Nanobody variants against a NIPSNAP domain-containing protein

The target is a NIPSNAP domain-containing protein from Sphingomonadaceae.

Target sequence: MIVEERNYSFAPADIGPFLAIYEKEGVHIAKRVLGNLLGYFRTEIGPDLNEIVHLWGFEDLNDRAVRRQALWADPEWRAFAARCPSPVRQRNRLLMPTAWSPIR

Starting nanobody, numbered sequentially along the chain: QVQLVESGGGSVQAGGSLRLSCAASGYIDDDLVFGWFRQAPGKEREGVAALLVFSGSTYYADSVKGRFTVSLDNAKNTVYLQMNSLKPEDTALYYCAADFMVLDGALDPEKYDYWGQGTQVTVSA

The two are predicted to dock like this:
Amino acid sequence: MIVEERNYSFAPADIGPFLAIYEKEGVHIAKRVLGNLLGYFRTEIGPDLNEIVHLWGFEDLNDRAVRRQALWADPEWRAFAARCPSPVRQRNRLLMPTAWSPIR
Amino acid sequence: QVQLVESGGGSVQAGGSLRLSCAASGYIDDDLVFGWFRQAPGKEREGVAALLVFSGSTYYADSVKGRFTVSLDNAKNTVYLQMNSLKPEDTALYYCAADFMVLDGALDPEKYDYWGQGTQVTVSA
């Protein structure tokens, strides 16, 4: 399994509305299509309080490509994304779990 | 909604260089694929270059390989097309396009929903 960490930084006025619309409309689509949500967090203490961090598991890079392509082909997802506040910055990592990781 | 604004077009003599810019705004995500397209008078729109944001992978039409370079400034959400060794046949209206997860057919204009207004490039002999 590979893990994708996605980091979104928002303008202060946008993070609340983003999380609200994601909870109401986006999360069920993302979970259905991407298949393996490992965690979804907002920053409580840190250098950027308007940053969210979310983690997704995939079998490999091909599985990630297939699932994310299906997400962006989904009409419900496109309609949801058109209503979302956009992050001002996004950073992503692909991570390999260690043998002792509970997520592996 | 992704919004795209091109700039940097103009007139240049054959052998010259130009750099086109495409400023992207709206919903920005690492799943975006940017494409540069061109349309000469009386011809169909054709793919020139593409860049996948997530991987950094680039693709080029055979006619521009080695002369054109596509690049991204993530901090400014701006895609560039550096055009060197320009030829009269490069004369066209150049468009920036974007869509999400365009993994196959990145040089196919039908794969893209979001388009800029175009910027004219004219190369004189």

Every structure and every effect on binding described here comes from computation, not from experiment.

The first variant makes p.Gly56Arg in the binder's CDR2 and p.Phe100Tyr in CDR3. Gly56 has no stable target contact, while Phe100 rests against target Trp72. The pair is flagged as making little difference to predicted affinity, so the starting design remains the template. Tyr100 keeps the Trp72 contact, Arg56 finds no partner, and binder Met101 loses its backbone hydrogen bond to target Gln69.

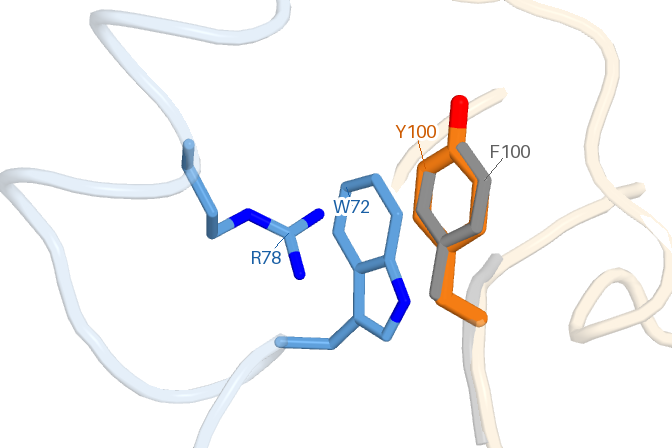
Close-up of p.Phe100Tyr with target Trp72 and Arg78; the old side chain is gray, the new one orange and target residues blue. Each close-up shows one of several predicted models, with close polar atoms joined by dashes; the discussion ignores those that don't recur across predictions.

The next variant combines p.Gly26Ala and p.Asp29Glu in CDR1 with p.Phe100Trp. The original residues supply, respectively, a backbone hydrogen bond to target Ser86, a salt bridge to target Arg6 and packing on target Trp72. The replacements make the binder far less sticky in the model, and no reliable pose emerges. All three enlarge a contacting residue, so crowding is plausible.

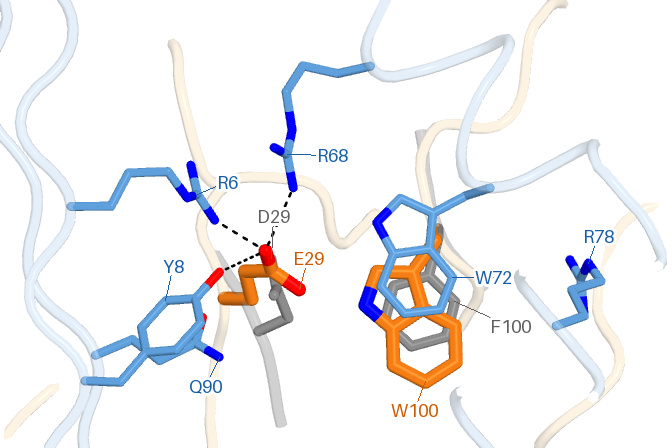
p.Asp29Glu and p.Phe100Trp with target Arg6, Trp72 and Gln90.

The replacement p.Asp104Thr alters a CDR3 residue with no lasting target contact. In terms of predicted binding, it is a large step backward from the template. The complex cannot be modelled confidently, and contacts offer no explanation. The aspartate may support the loop's shape or help offset the site's positive charge.

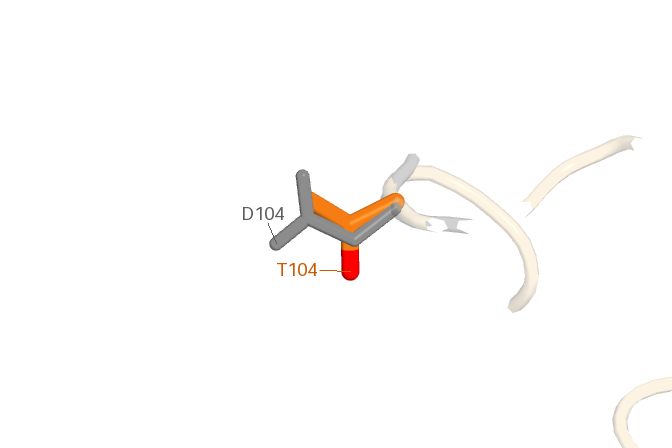
p.Asp104Thr overlaid on the template's pose, with no target residue close enough to draw.

Next, p.Leu52Ile in CDR2 accompanies p.Phe100Tyr. Leu52 does not engage the target, and Phe100 lies against target Trp72. With both, predicted binding comes out stronger, and this variant becomes the template. Ile52 makes no contact, Tyr100 retains the aromatic packing, and binder Tyr27 now reaches target Pro87. The credit cannot be divided between the two replacements.

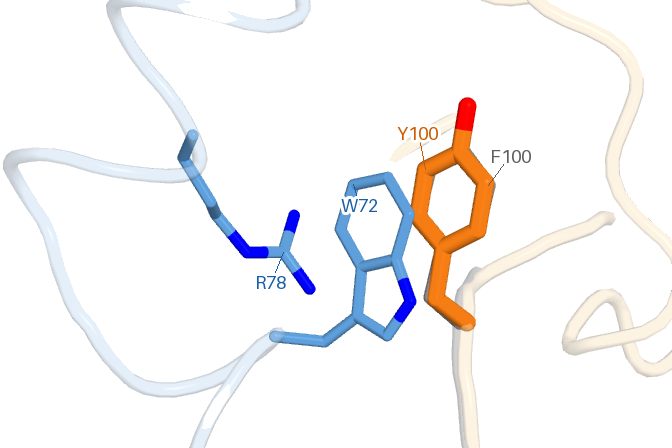
p.Phe100Tyr beside target Trp72 and Arg78.

Another variant pairs p.Asp31Ala in CDR1 with p.Met101Arg in CDR3. Asp31 forms salt bridges with target Arg64 and Arg68 and hydrogen-bonds to Trp72, while Met101 lies along target Ala65, Arg68, Gln69 and Trp72. The modelled interaction loses much of its strength and has no dependable pose. Removing an acid and adding a base probably both clash with the needs of this arginine-rich helical surface.

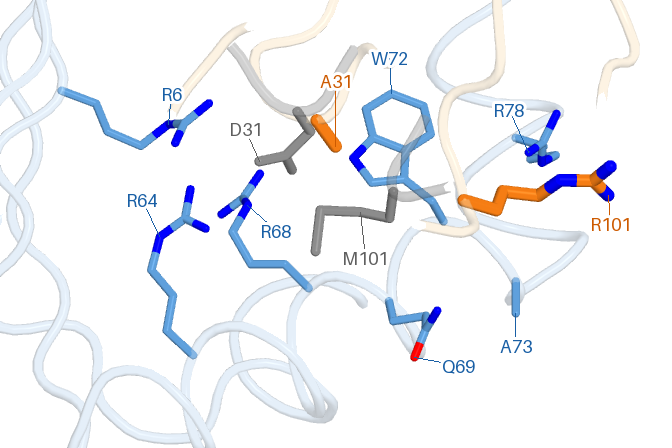
p.Met101Arg and p.Asp31Ala overlaid on the template's pose, with target Arg64, Arg68, Gln69 and Trp72.

The replacements p.Asp29Glu, p.Asp99Ser and p.Tyr100Asp come together. In the template, Asp29 contacts target Arg6, Trp72 and Gln90, CDR3's Asp99 pairs with target Arg78, and Tyr100 leans on Trp72. The model says the set greatly weakens the interface, leaving the pose uncertain. Giving up a salt bridge and an aromatic ring at once is a likely cause, though the longer Glu29 may contribute.

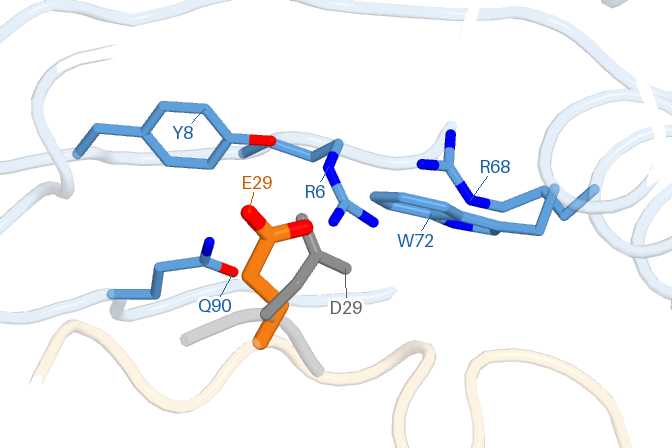
p.Asp29Glu overlaid on the template's pose, with target Arg6, Trp72 and Gln90.

The following variant makes p.Tyr100Phe and p.Asp113Trp, both in CDR3. Tyr100 touches target Trp72, and Asp113 forms a salt bridge with target Arg78. The pair is flagged for a large predicted affinity loss. Phe100 still meets Trp72, but Trp113 finds no stable partner. The missing hydroxyl, the missing charge or the bulky indole could each be responsible.

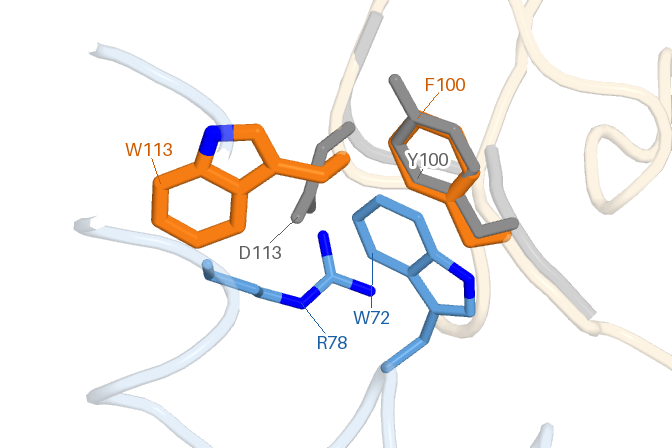
p.Tyr100Phe and p.Asp113Trp with target Trp72 and Arg78.

On its own, p.Gly56Arg replaces a glycine that makes no steady contact. It renders the binder less sticky in the prediction. Arg56 also stays clear of the target, so contacts do not account for the loss. Added positive charge or reduced loop flexibility might matter in this template.

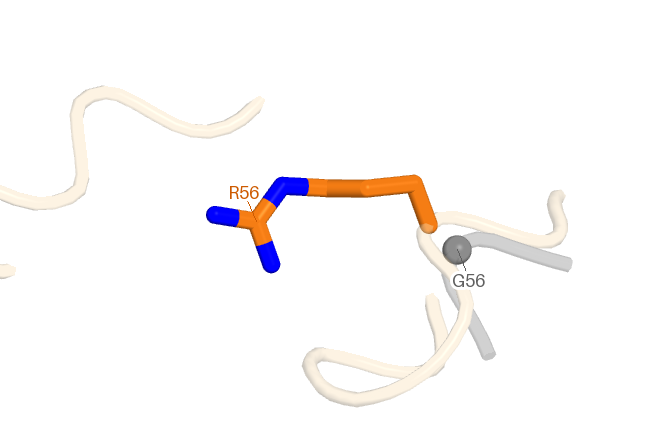
p.Gly56Arg, with no target residue close enough to draw.

The single replacement p.Asp113Ile removes one of the two acids paired with target Arg78. For predicted binding it is an improvement, and it is carried into the template. Ile113 only grazes Arg78, so new packing hardly explains the gain. The salt bridge is evidently dispensable, perhaps because binder Asp99 already serves that arginine. Charge loss alone is therefore an unlikely explanation for the Trp113 variant.

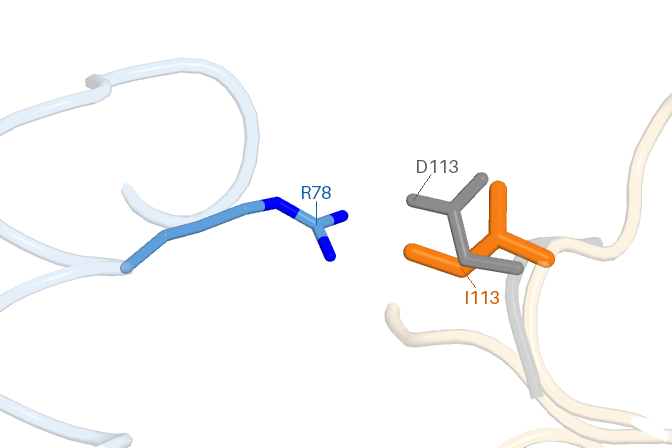
p.Asp113Ile beside target Arg78.

Next come p.Asp30Phe in CDR1, p.Asp99Glu and p.Tyr100Phe. Asp30 hydrogen-bonds to Asn92 and, through its backbone, Gln90 on a target strand; Asp99 pairs with target Arg78, and Tyr100 contacts Trp72. Computed binding comes out far weaker than for the template. Glu99 and Phe100 keep their partners, while Phe30 lies across target Gln90, Arg91 and Asn92 without the hydrogen bonds. Binder Asp31 gains target Arg6, but Tyr27 and Asp29 lose contacts, suggesting that the ring displaces CDR1.

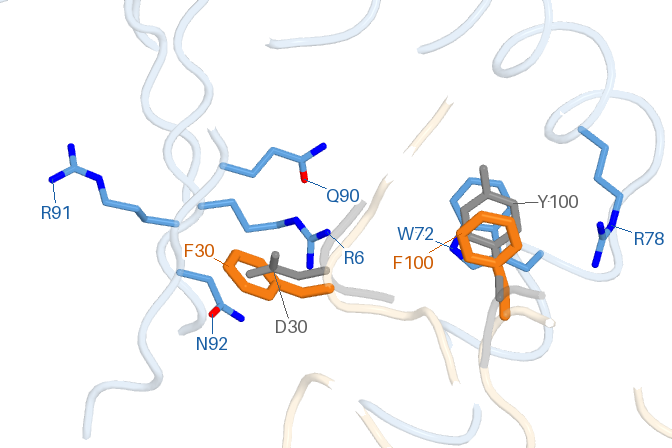
p.Asp30Phe and p.Tyr100Phe with target Trp72, Gln90, Arg91 and Asn92.

A further variant joins p.Asp31Ser to p.Met101Trp. Asp31 holds target Arg64, Arg68 and Trp72, and Met101 covers the helix from target Ala65 to Trp72. The predicted interaction falls far below the template's, with no trustworthy pose. Serine cannot form the salt bridges, and tryptophan may be too wide for the methionine's place.

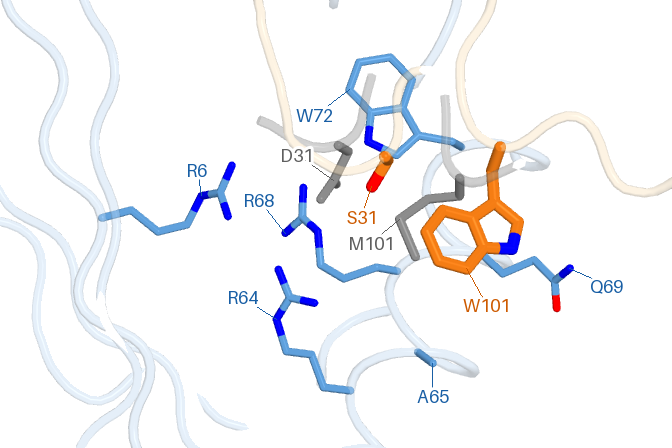
p.Met101Trp and p.Asp31Ser with target Arg64, Arg68, Gln69 and Trp72.

The replacement p.Ser57Arg changes a CDR2 residue without a regular target partner. The model says it weakens the interface severely and cannot place the binder with confidence. Contacts do not explain this, though a disturbed loop or repulsion from the basic site is possible.

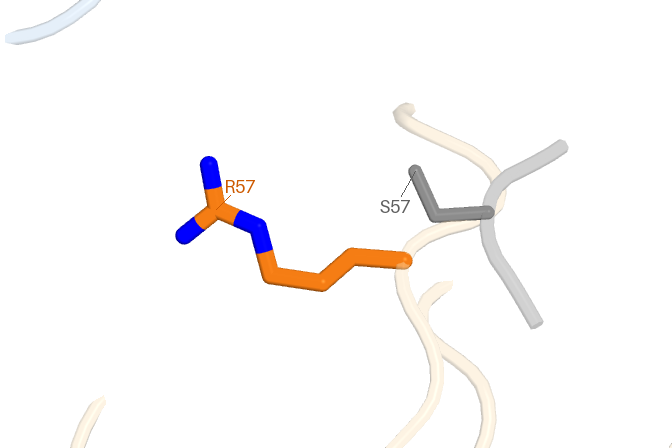
p.Ser57Arg, with no target residue close enough to draw.

With p.Tyr100Thr, the ring resting on target Trp72 gives way to a small, branched side chain. The flag is a large predicted affinity loss, and no convincing pose is found. Threonine retains a hydroxyl but probably cannot cover the indole, which points to the importance of the ring.

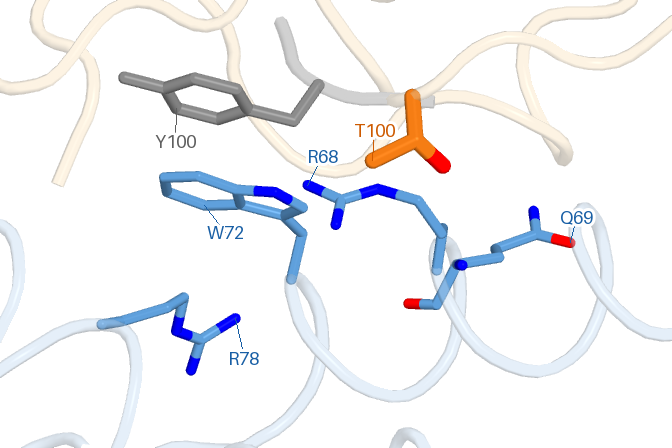
p.Tyr100Thr with target Arg68, Gln69, Trp72 and Arg78.

Another combination is p.Val33Thr in CDR1, p.Gly56Arg and p.Asp99Glu. Of the original residues, only Asp99 steadily contacts the target, at Arg78. Together the replacements make the modelled binder stickier, and all three enter the template. Glu99 keeps the salt bridge, while Thr33 and Arg56 make no contact. Binder Tyr27 shifts from target Trp72 and Cys84 to Arg89 and Gln90, Asp31 adds target Arg6, and Gly26 lets go of target Ser86. This reseating of CDR1 may explain the gain, but no one replacement can claim it, least of all Arg56, which was unfavorable alone.

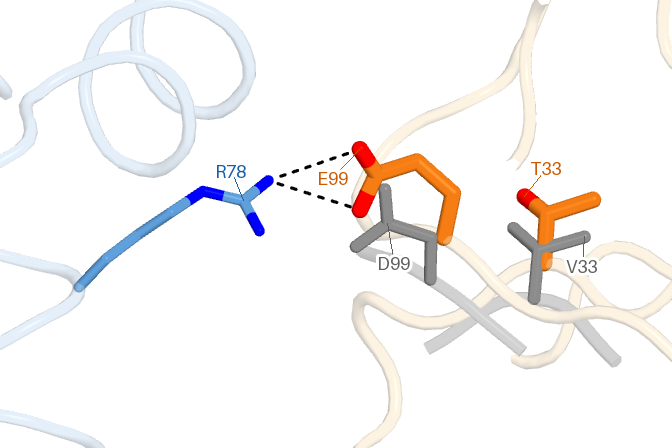
p.Asp99Glu and p.Val33Thr, with target Arg78.

The next variant carries p.Tyr27Gln and p.Tyr100Met. Tyr27 lies along target Val88, Arg89 and Gln90, hydrogen-bonding to the Gln90 backbone, and Tyr100 contacts target Trp72. In terms of computed binding, this is a major step backward, without a reliable pose. Flexible chains probably substitute poorly for the flat rings in these two loops.

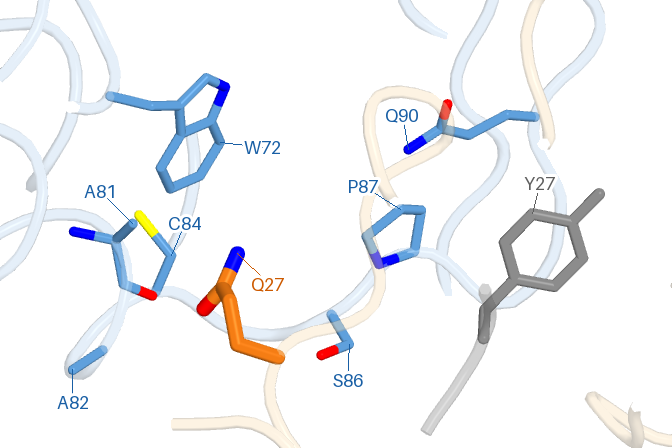
p.Tyr27Gln overlaid on the template's pose, with target Trp72, Pro87 and Gln90.

The pair p.Tyr100Phe and p.Met101Phe alters neighbors in CDR3. Tyr100 touches target Trp72, while Met101 rests on target Arg68 and Gln69 and bonds to Gln69 through its backbone. Predicted binding comes out much weaker. Both new rings pack, with Phe101 also reaching target Ala65, but the backbone bond disappears. CDR1 rearranges too, losing the links from Asp29 to target Gln90 and from Asp31 to target Arg6. A rigid ring at 101 may shift the binder, although the lost tyrosine hydroxyl could also matter.

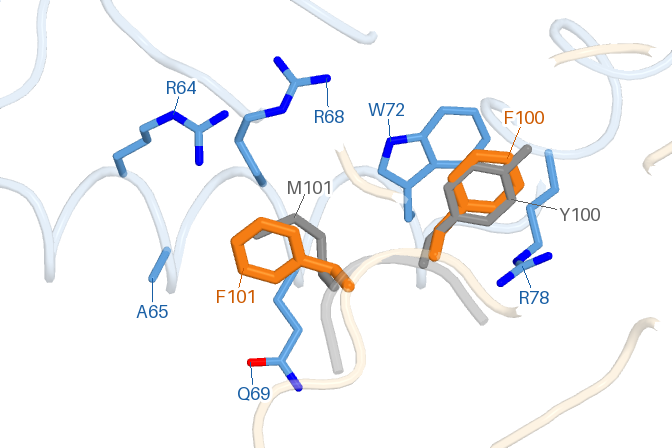
p.Met101Phe and p.Tyr100Phe with target Ala65, Arg68, Gln69 and Trp72.

Then p.Glu99Asp is combined with p.Met101Gly. Glu99 pairs with target Arg78, and Met101 contacts target Arg68 and Gln69. The modelled interaction loses strength against the template. Asp99 keeps the salt bridge and Gly101 the backbone bond to Gln69, but the methionine's packing is gone. New contacts from binder Phe54 to target Leu61 and Leu94, and from binder Leu103 to Gln69, apparently do not compensate.

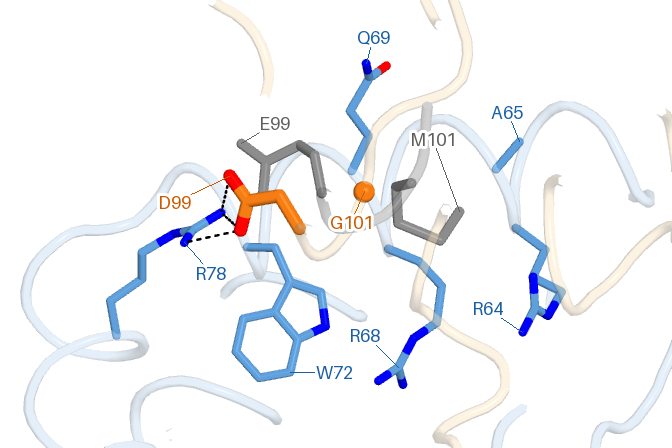
p.Met101Gly and p.Glu99Asp with target Arg68, Gln69 and Arg78.

The replacement p.Tyr100Arg puts a positive charge in place of the ring on target Trp72. The model says it greatly weakens the interface. Arg100 still packs on Trp72 and binder Phe54 gains contacts, but binder Leu103 leaves target Ala65 and binder Asp30 approaches the like-charged target Glu4. Arginine can stack on an indole, yet nearby target Arg78 probably makes a cation unwelcome.

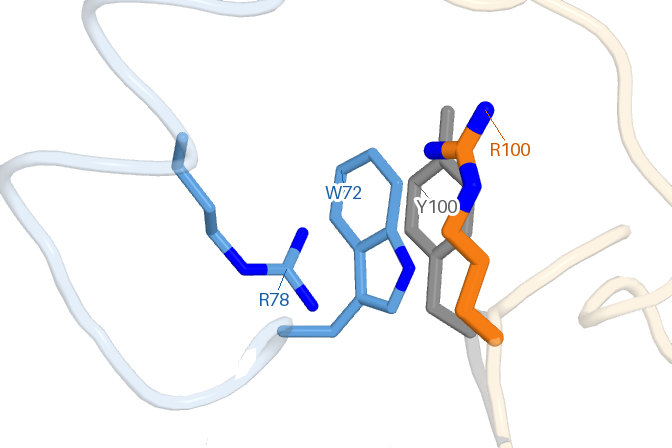
p.Tyr100Arg with target Trp72 and Arg78.

Another variant makes p.Asp31Gly and p.Met101Leu. Asp31 now bridges target Arg6, Arg64 and Arg68 and bonds to Trp72, while Met101 lies on target Arg68 and Gln69. The pair is flagged for a large predicted affinity loss, with the pose unresolved. Leucine is the milder change, so the missing carboxylate is the likelier cause, though neither is tested alone.

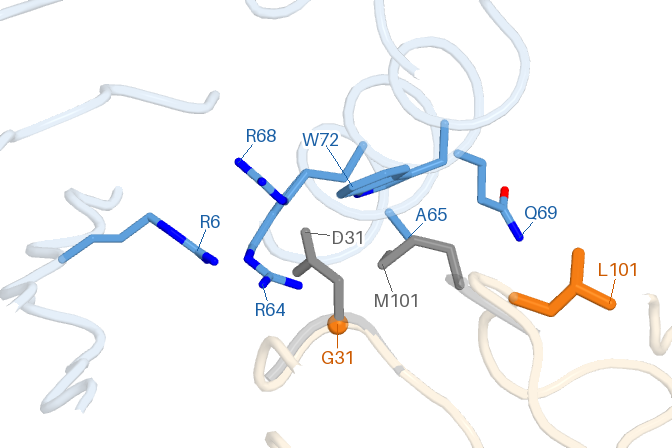
p.Met101Leu and p.Asp31Gly overlaid on the template's pose, with target Arg6, Arg64, Arg68 and Trp72.

The best design overall is the template carrying p.Val33Thr, p.Leu52Ile, p.Gly56Arg, p.Asp99Glu, p.Phe100Tyr and p.Asp113Ile. Its interface is modelled with confidence, and its predicted binding is far better than that of the starting nanobody.

Final sequence: QVQLVESGGGSVQAGGSLRLSCAASGYIDDDLTFGWFRQAPGKEREGVAALIVFSRSTYYADSVKGRFTVSLDNAKNTVYLQMNSLKPEDTALYYCAAEYMVLDGALDPEKYIYWGQGTQVTVSA

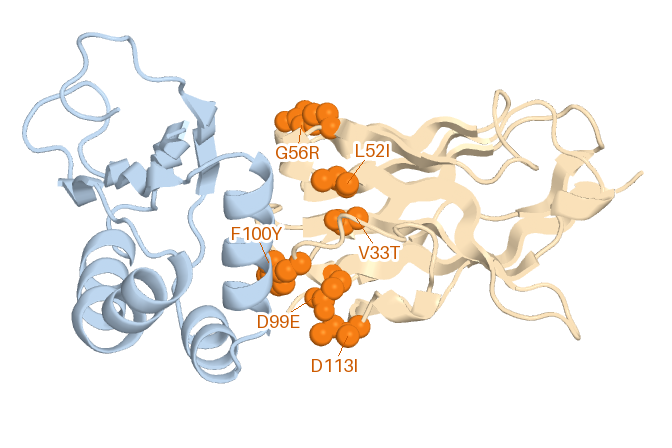
The whole final complex, with the target pale blue, the binder pale orange and side chains that differ from the start as orange spheres.

The predictions favor a binder that meets this target's arginines with well-placed acids. In CDR1, that means Asp31 among target Arg6, Arg64 and Arg68, Asp29 at Arg6 and Gln90, and Asp30 at Asn92, with the Tyr27 ring along the adjoining strand. In CDR3, they favor an acid at 99 for target Arg78, tyrosine at 100 against Trp72, and flexible methionine at 101 along the helix. Binder Phe54, Leu103 and Tyr114 complete the interface at target Arg64, Ala65 and Arg78, and position 113 does better with isoleucine than with a second acid.

The predictions disfavor threonine or arginine at 100, arginine at 57 and threonine at 104, so even residues without contacts need care. On the less certain evidence of combined replacements, they also argue against removing Asp31, lengthening Asp29, returning to phenylalanine at 100, or placing large rings at 30, 101 or 113.